# Designing a minibinder for a bacterial family 19 glycoside hydrolase

The target is a bacterial protein of glycoside hydrolase family 19, possibly a single domain of it.

Target sequence: MFGRFAIAESTLRVVHFIAQMMHESGALTREYENLNYSAQRLAQVWPCRFAPHGPLDPEAYANNPRKLANEVYGGRMGNTAPDDGYDYRGRGLLQLTGKGNYAAATCRVRCSLPGAPDFVREPDAVLAPAWCLAVAAAEWASRGCNELADANDLERITRRVNGGTTGLPERREWLRKTRLAWP

Starting binder, 68 residues: LSDRVLYLIEMFKELGHPKFDRNLRRFKRYARKHPDASDSQIVKAFLYIMLSGDDSDDFDGVDFDAFV

A model of the two together, with the target as the first chain:
Amino acid sequence: MFGRFAIAESTLRVVHFIAQMMHESGALTREYENLNYSAQRLAQVWPCRFAPHGPLDPEAYANNPRKLANEVYGGRMGNTAPDDGYDYRGRGLLQLTGKGNYAAATCRVRCSLPGAPDFVREPDAVLAPAWCLAVAAAEWASRGCNELADANDLERITRRVNGGTTGLPERREWLRKTRLAWP
Amino acid sequence: LSDRVLYLIEMFKELGHPKFDRNLRRFKRYARKHPDASDSQIVKAFLYIMLSGDDSDDFDGVDFDAFV
């Protein structure tokens, strides 16, 4: 199954995939993204949204993952309904996020595994042992990460997976470790 | 072994680890020697065995928390 996304065709692709997976999942300890922020942390992370430099009261969103998710993800990535930001929050090995991406993942996984559920209707199914690796592999392949792995370009892979270079030193250390174990 | 650990075994088998069968035997030996270990400790040991490159058969004194 994993070979249908061409990742297993080279050790270099596999070790790059593992490096991103280990960072995004907190060494396999995180299923959902953490949206349980204090008021102080909200103002630090989203200074243009929350007081003192933004219009929103951080106390109104503190320790409220549902309200926060709908504020920061609503109206993006196909999140058109009022609760979509929360319903399609980051999940799984590469933190699949956004209703549009859940819909695309459904189609991509079903090309290889026709019995896969509709992840838009059942978003938690991306966490199930039967589907979670295939979801991550499909996302990885759809973002062109195999070609970047062949070029050994950790930074560009990180930008494709994360949208920026957050955690690049940790991802580099995971790559170093994994390459030693996967010669 | 917990369902989480069984899932991780299948995941690393699918990823095609070159020493998967050998490292699985090493992990199972570790788990038998540590029946009181928490699920968290067992997961960390699995990751160390699969990803560290340490070929030893004995993990006494290894700090799994430092590795992950």
């Amino acid at each position: 199954m994993f070979g249908r996304f061409a990742i297993a065709e080279s050790t270099l692709r596999v070790v790059h995939f593992i490096a991103q997976m280990m960072h995004e999942s907190g060494a396999l300890t995180r299923e959902y993204e953490n949206l349980n922020y204090s008021a102080q942390r909200l103002a630090q992370v989203w200074p243009c949204r929350f007081a003192p430099h933004g219009p929103l009261d951080p106390e109104a969103y503190a320790n409220n993952p549902r309200k926060l998710a709908n504020e920061v993800y609503g109206g993006r990535m196909g999140n058109t309904a009022p609760d979509d930001g929360y319903d399609y929050r980051g999940r799984g090995l590469l933190q699949l996020t956004g209703k549009g991406n859940y819909a695309a993942a459904t189609c991509r996984v079903r090309c290889s595994l026709p019995g896969a559920p509709d992840f838009v209707r059942e978003p938690d199914a991306v966490l199930a042992p039967a589907w979670c690796l295939a979801v991550a592999a499909a996302e990885w392949a759809s973002r062109g990460c195999n070609e970047l792995a062949d070029a050994n370009d950790l930074e560009r892979i990180t930008r494709r997976v994360n949208g920026g270079t957050t955690g690049l030193p940790e991802r580099r250390e995971w790559l170093r470790k994994t390459r030693l174990a996967w010669p | 072994l917990s369902d989480r650990v069984l899932y991780l075994i299948e995941m690393f088998k699918e990823l095609g680890h070159p020493k998967f069968d050998r490292n699985l035997r090493r992990f199972k030996r570790y788990a038998r020697k540590h029946p009181d270990a928490s699920d968290s400790q067992i997961v960390k040991a699995f990751l160390y065995i699969m990803l560290s490159g340490d070929d030893s058969d004995d993990f006494d004194g290894v700090d799994f928390d430092a590795f992950v």

The structures and binding effects described here may be plausible, but all are computed and none measured.

The binder lays its first helix across a largely nonpolar surface. Its Y7, L8, M11 and L15 meet target residues including F2, I18, M21, L28, P129 and L133, while its R4 hydrogen-bonds to the backbone of target L28. Binder F12, H17, P18 and L51 gather around target W182. In the third helix, L47 rests on target M22 and L28, and the tail reaches target W174 and K177.

Each round tests swaps in the binder against the baseline, the best design so far.

## The first helix and the rim around target W182

What does M11Y + H17Y do? Binder M11 lies against target M21 and L133, and H17 against target W182. The pair ranks worse, and no reliable bound arrangement emerges. A rigid tyrosine may fit poorly where flexible methionine sat, but either swap could be responsible.

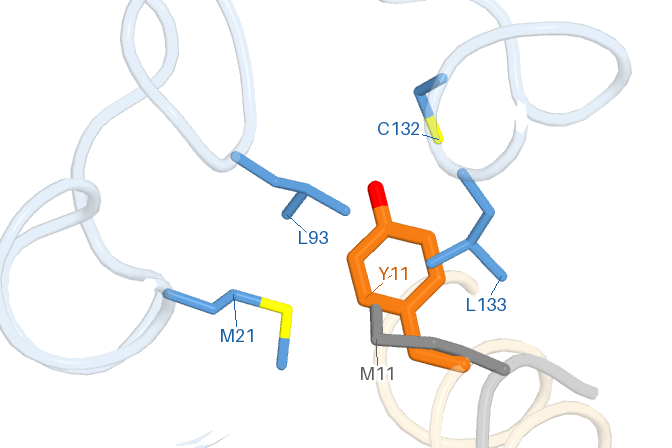
M11Y beside target M21, C132 and L133, with the old side chain in gray, the new one in orange and target residues in blue. Only one of the repeated predictions is pictured each time, with dashes for its possible hydrogen bonds; a bond that most other predictions lack is treated as absent in the text.

How does P18R fare? The proline sits in a binder loop, against target W182. The ranking hardly moves. Arginine only grazes target P183, and binder F12 and L15 lose their packing on target W182, while L51 gains target I18. The proline's contact appears dispensable.

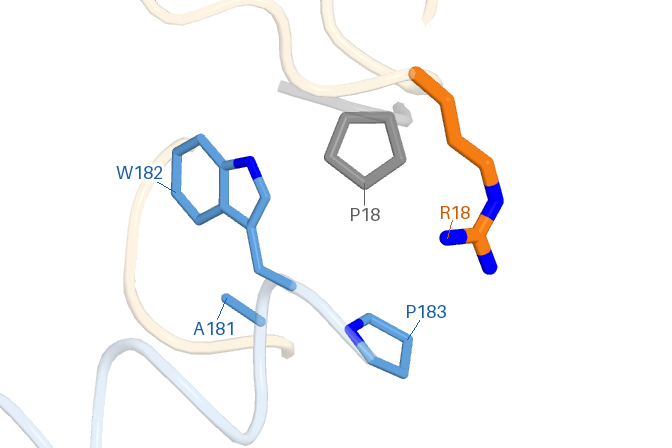
P18R near target A181, W182 and P183.

What happens with L51F + F67L? Binder L51 touches target W182, while F67 lies on target W174 and K177 and bonds to the latter through its backbone. The pair is predicted to be tolerated, without gain. F51 spreads over target I18, W174, T178 and W182, whereas L67 keeps only the backbone hydrogen bond. Added packing at one site may offset its loss at the other.

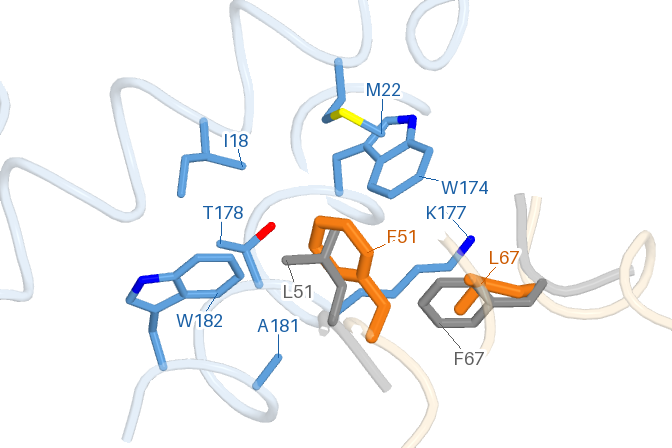
L51F + F67L among target I18, W174, K177, T178 and W182.

Does E14Q + G16M change anything? Binder E14 leans on target L133, and loop residue G16 just brushes target W182. The predicted effect is neutral. Glutamine keeps the same contact, and methionine only skims target A8 and W182. The glutamate's charge seems unnecessary here, and the added side chain finds little to hold.

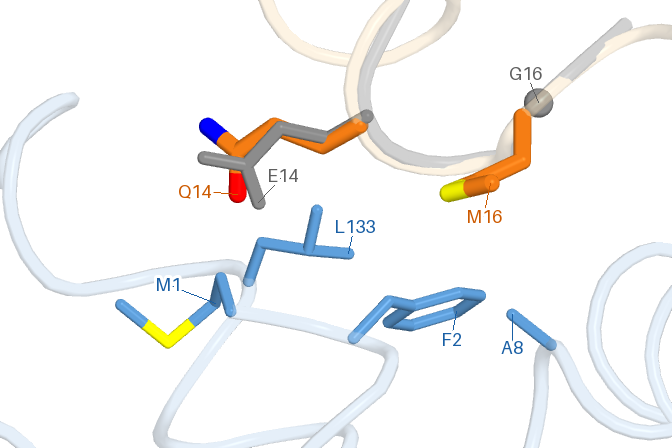
E14Q + G16M with target M1, F2, A8 and L133.

What about P18E, an acid in place of the proline on target W182? Again the design ranks level with the baseline. Glutamate makes no lasting target contact; binder F12 loses target W182 and L51 gains target I18. With either charge accepted, position 18 probably lies at the solvent-exposed edge.

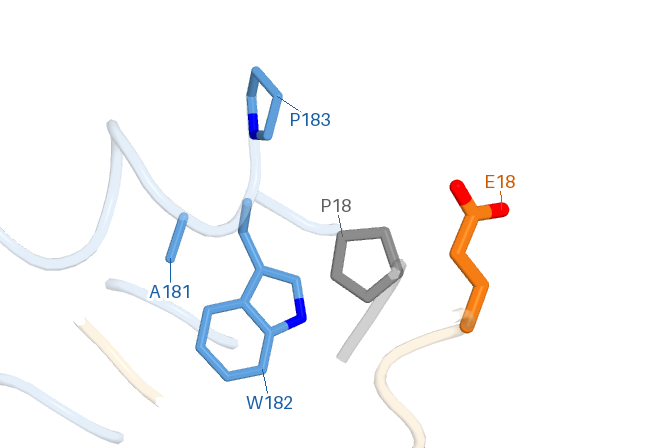
P18E near target A181, W182 and P183.

## The tail, the third helix and binder position 15

How does the tail respond to F67V? The phenylalanine covers target W174 and K177. The calculation shows no real preference. Valine scarcely reaches target K177, while binder M11, E14 and G16 pick up contacts with target F2, M1 and W182, respectively. The ring seems replaceable, perhaps because other parts compensate.

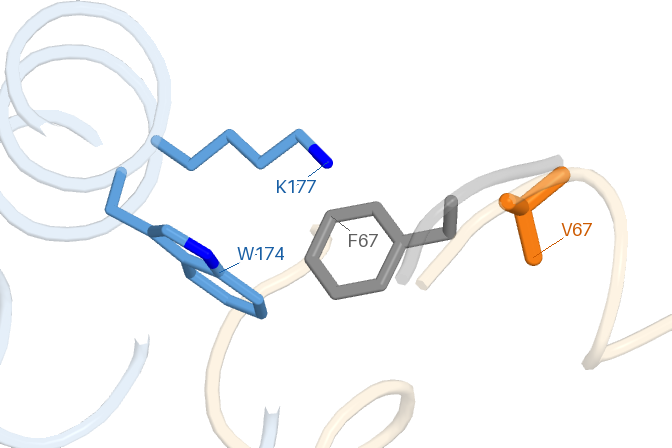
F67V beside target W174 and K177.

What follows from L15I + F67L? Binder L15 nestles among target F2, F17, I18 and W182, and F67 lies on target W174 and K177. The pair is strongly disfavored by the calculation, which finds no dependable pose. Since L67 was tolerated alongside F51, suspicion falls on I15, whose branch next to the backbone may not suit the pocket. It is not tested alone, however.

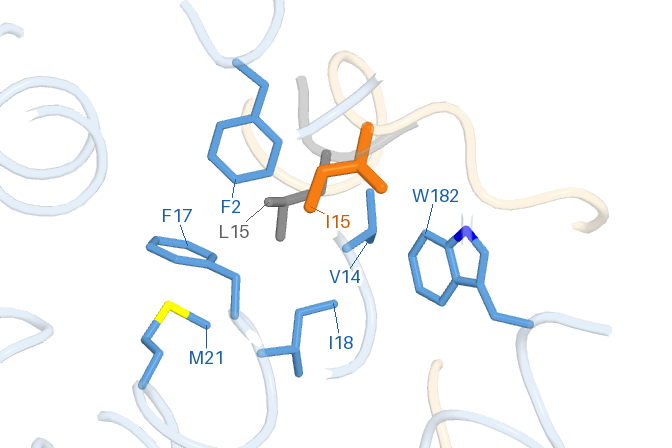
L15I among target F2, F17, I18 and W182.

What is the effect of M50K? This methionine in the binder's third helix makes only glancing contact with target A181. The design ranks far worse, with no trustworthy placement on the target. So light a contact does not explain the loss; lysine may disturb the binder's own packing or bring charge into nonpolar surroundings.

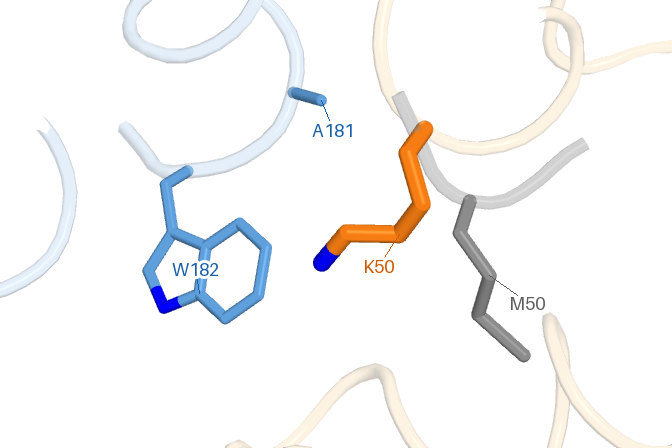
M50K, laid onto the earlier design's pose, near target A181 and W182.

Where does L51V + V68I lead? Binder L51 rests on target W182, and the terminal V68 lightly touches target A27 and W174. The predicted effect is negative, and the binding pose becomes uncertain. Valine may be too short for a site that accepts leucine and phenylalanine, though the tail swap could contribute.

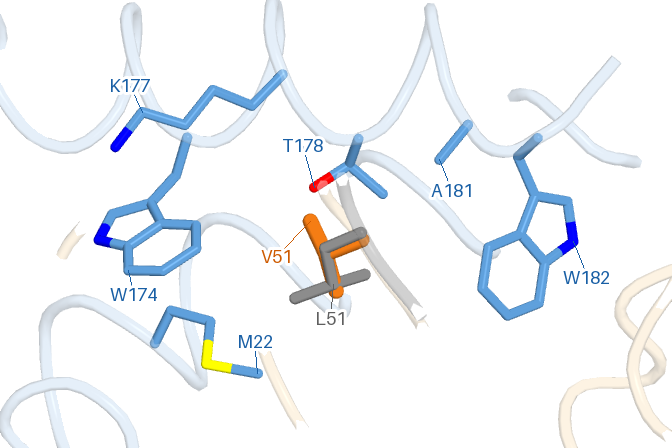
L51V facing target M22, W174, T178 and W182.

How is E14I + L15V received? Binder E14 contacts target L133, and L15 occupies the pocket by target F2, F17, I18 and W182. These swaps are predicted to be severely damaging, leaving no well-defined complex. Valine may underfill the pocket, and two neighboring residues branched near the backbone could also destabilize the helix.

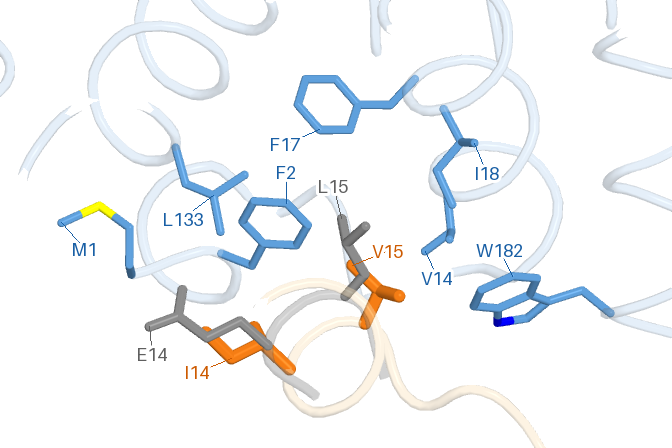
L15V + E14I with target F2, F17, I18, L133 and W182.

## The binder's N-terminus and the face toward target F2

Does L1F matter? The leucine at the binder's very start has no consistent contact with the target. The design ranks far better and becomes the baseline, so F1 is carried forward. Phenylalanine makes no stable contact either. Elsewhere, binder D3 gains target P129, M11 gains target F2, and the L15 backbone hydrogen-bonds to target W182, while F67 loses target W174. The benefit is presumably indirect, perhaps through how the first helix settles.

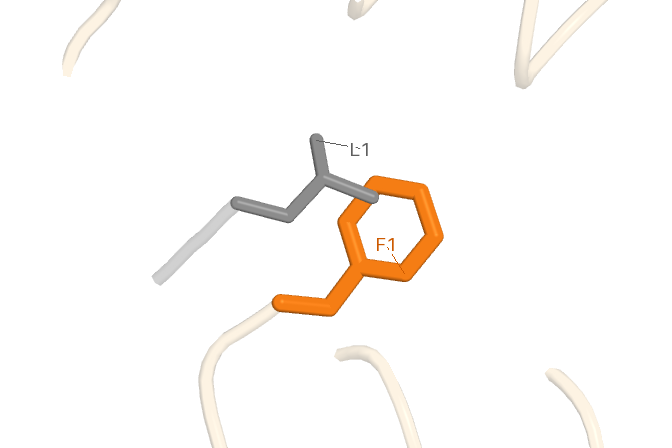
L1F, with no target residue close enough to be drawn.

What comes of E14W + L15M? In this baseline, binder E14 hydrogen-bonds to the backbone of target M1 and touches target F2. L15 contacts target F2, V14, I18 and W182. The modelled interface deteriorates sharply. Tryptophan merely grazes target I7, A8 and L133, and methionine stays in the pocket but loses target F2 and the backbone bond to W182. Binder M11 also leaves target F2. Losing hold of the target's N-terminus may be the cost, though the swaps cannot be separated.

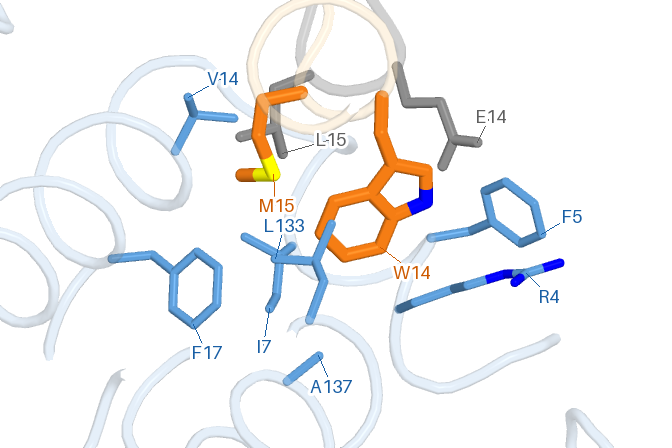
L15M + E14W with target I7, V14, F17 and L133.

How does M11Q compare? The methionine now lies among target F2, M21 and L133. The calculation heavily disfavors the swap and yields no convincing pose. Glutamine is similar in length but polar, and burying its amide among greasy side chains is probably costly. Together with the tyrosine round, this suggests a need for a flexible nonpolar residue.

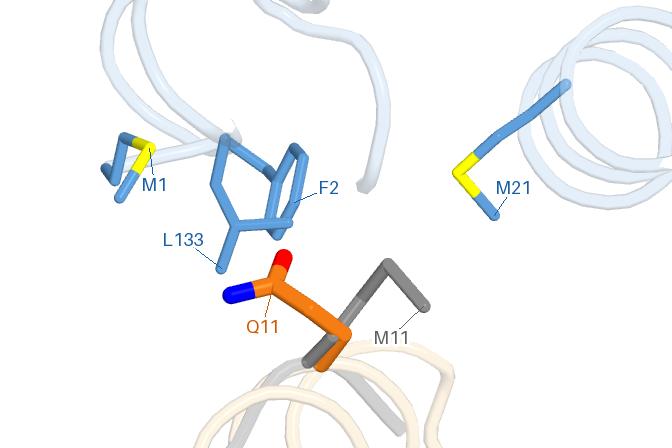
M11Q, laid onto the earlier design's pose, among target F2, M21 and L133.

And E14D + F67M? Binder E14 engages target M1 and F2, while F67 both touches target K177 and bonds to it through the backbone. The predicted effect is strongly negative. Yet aspartate hydrogen-bonds to the backbone of target M1 and F2, and M67 keeps the backbone bond, though not the packing. Binder L15 loses its bond to target W182. These contacts hardly account for so large a drop; aspartate's poor helix-forming tendency may contribute.

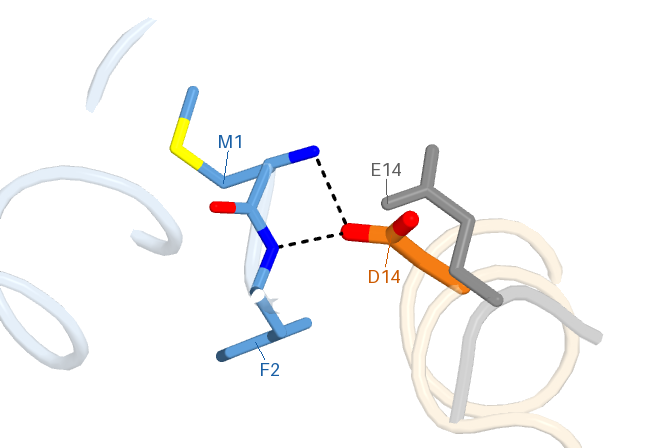
E14D next to target M1 and F2.

## The patch around target P129 and L133

What does Y7I + F59L bring? Binder Y7 lies over target P129, C132 and L133, while F59, in a loop, has no lasting target contact. The modelled interface improves, and both swaps join the baseline. Isoleucine keeps the same partners, and L59 remains unengaged. Binder E10 gains target L133 and L51 gains target W174, although M11 loses target F2, and V43 and L47 lose target L28. A compact aliphatic side chain may seat the helix better, but L59 could also act through the binder's fold.

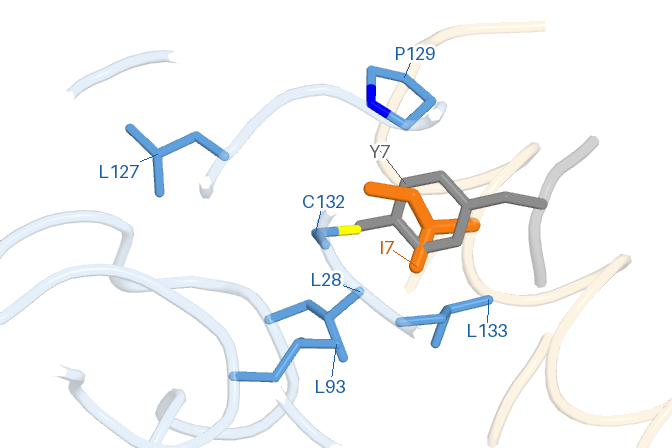
Y7I with target L28, P129, C132 and L133.

What results from E10T + Q41R? Binder E10 rests against target L133, and Q41, in the third helix, makes no regular target contact. The pair is predicted to be advantageous and is kept. Threonine stays on target L133, and arginine finds no steady partner on the target. Binder I7 gains target L28 and M11 gains target M22, while L47 loses target A27. A small uncharged residue plausibly suits this nonpolar patch better than glutamate, though the credit cannot be assigned to one swap.

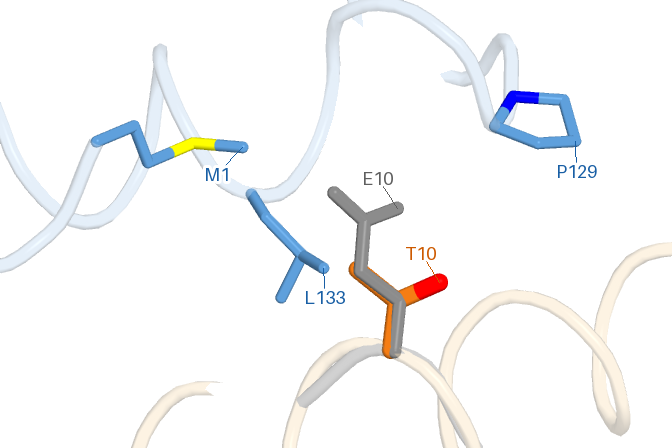
E10T near target M1, P129 and L133.

## What this target wants from a binder

The best design carries L1F + Y7I + E10T + Q41R + F59L. It ranks far better than the start, and its interface is predicted with confidence.

Final binder: FSDRVLILITMFKELGHPKFDRNLRRFKRYARKHPDASDSRIVKAFLYIMLSGDDSDDLDGVDFDAFV

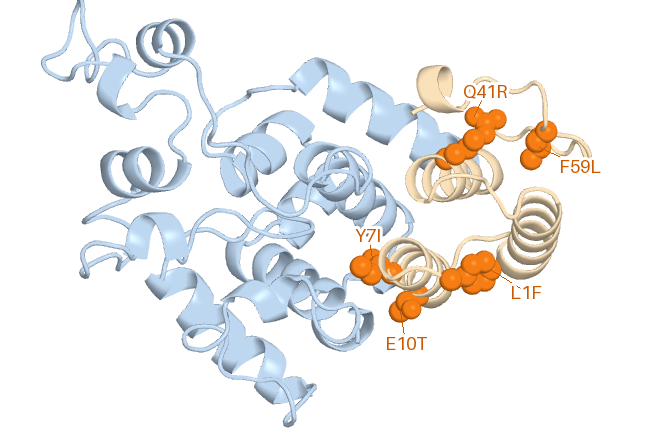
The whole final complex, with the target in pale blue, the binder in pale orange and side chains that differ from the start as orange spheres.

The predictions favor a nonpolar face on the binder's first helix. Methionine at 11 meets target M21, M22 and L133, and leucine at 15 fills the pocket of target F2, V14, F17 and I18. Every design altering either ranks worse, though only M11Q is tested alone. Compact I7 and T10, each introduced with a partner swap, suit the patch around target L133. Binder R4 and L8 hold target L28, and F12 and the loop after the helix enclose target W182, but these contacts are only partly probed.

In the third helix, the predictions favor keeping M50 and a sizeable nonpolar residue at 51, facing target W174 and T178. Phenylalanine at 1 is strongly favored despite making no steady target contact. Position 18 accepts either charge, and 67 can do without its ring.

The calculations argue against glutamine at 11 and lysine at 50. Less certainly, because they come in pairs, they also discourage tyrosine at 11, isoleucine, valine or methionine at 15, valine at 51, and isoleucine, tryptophan or aspartate at 14, where glutamate or glutamine is accepted.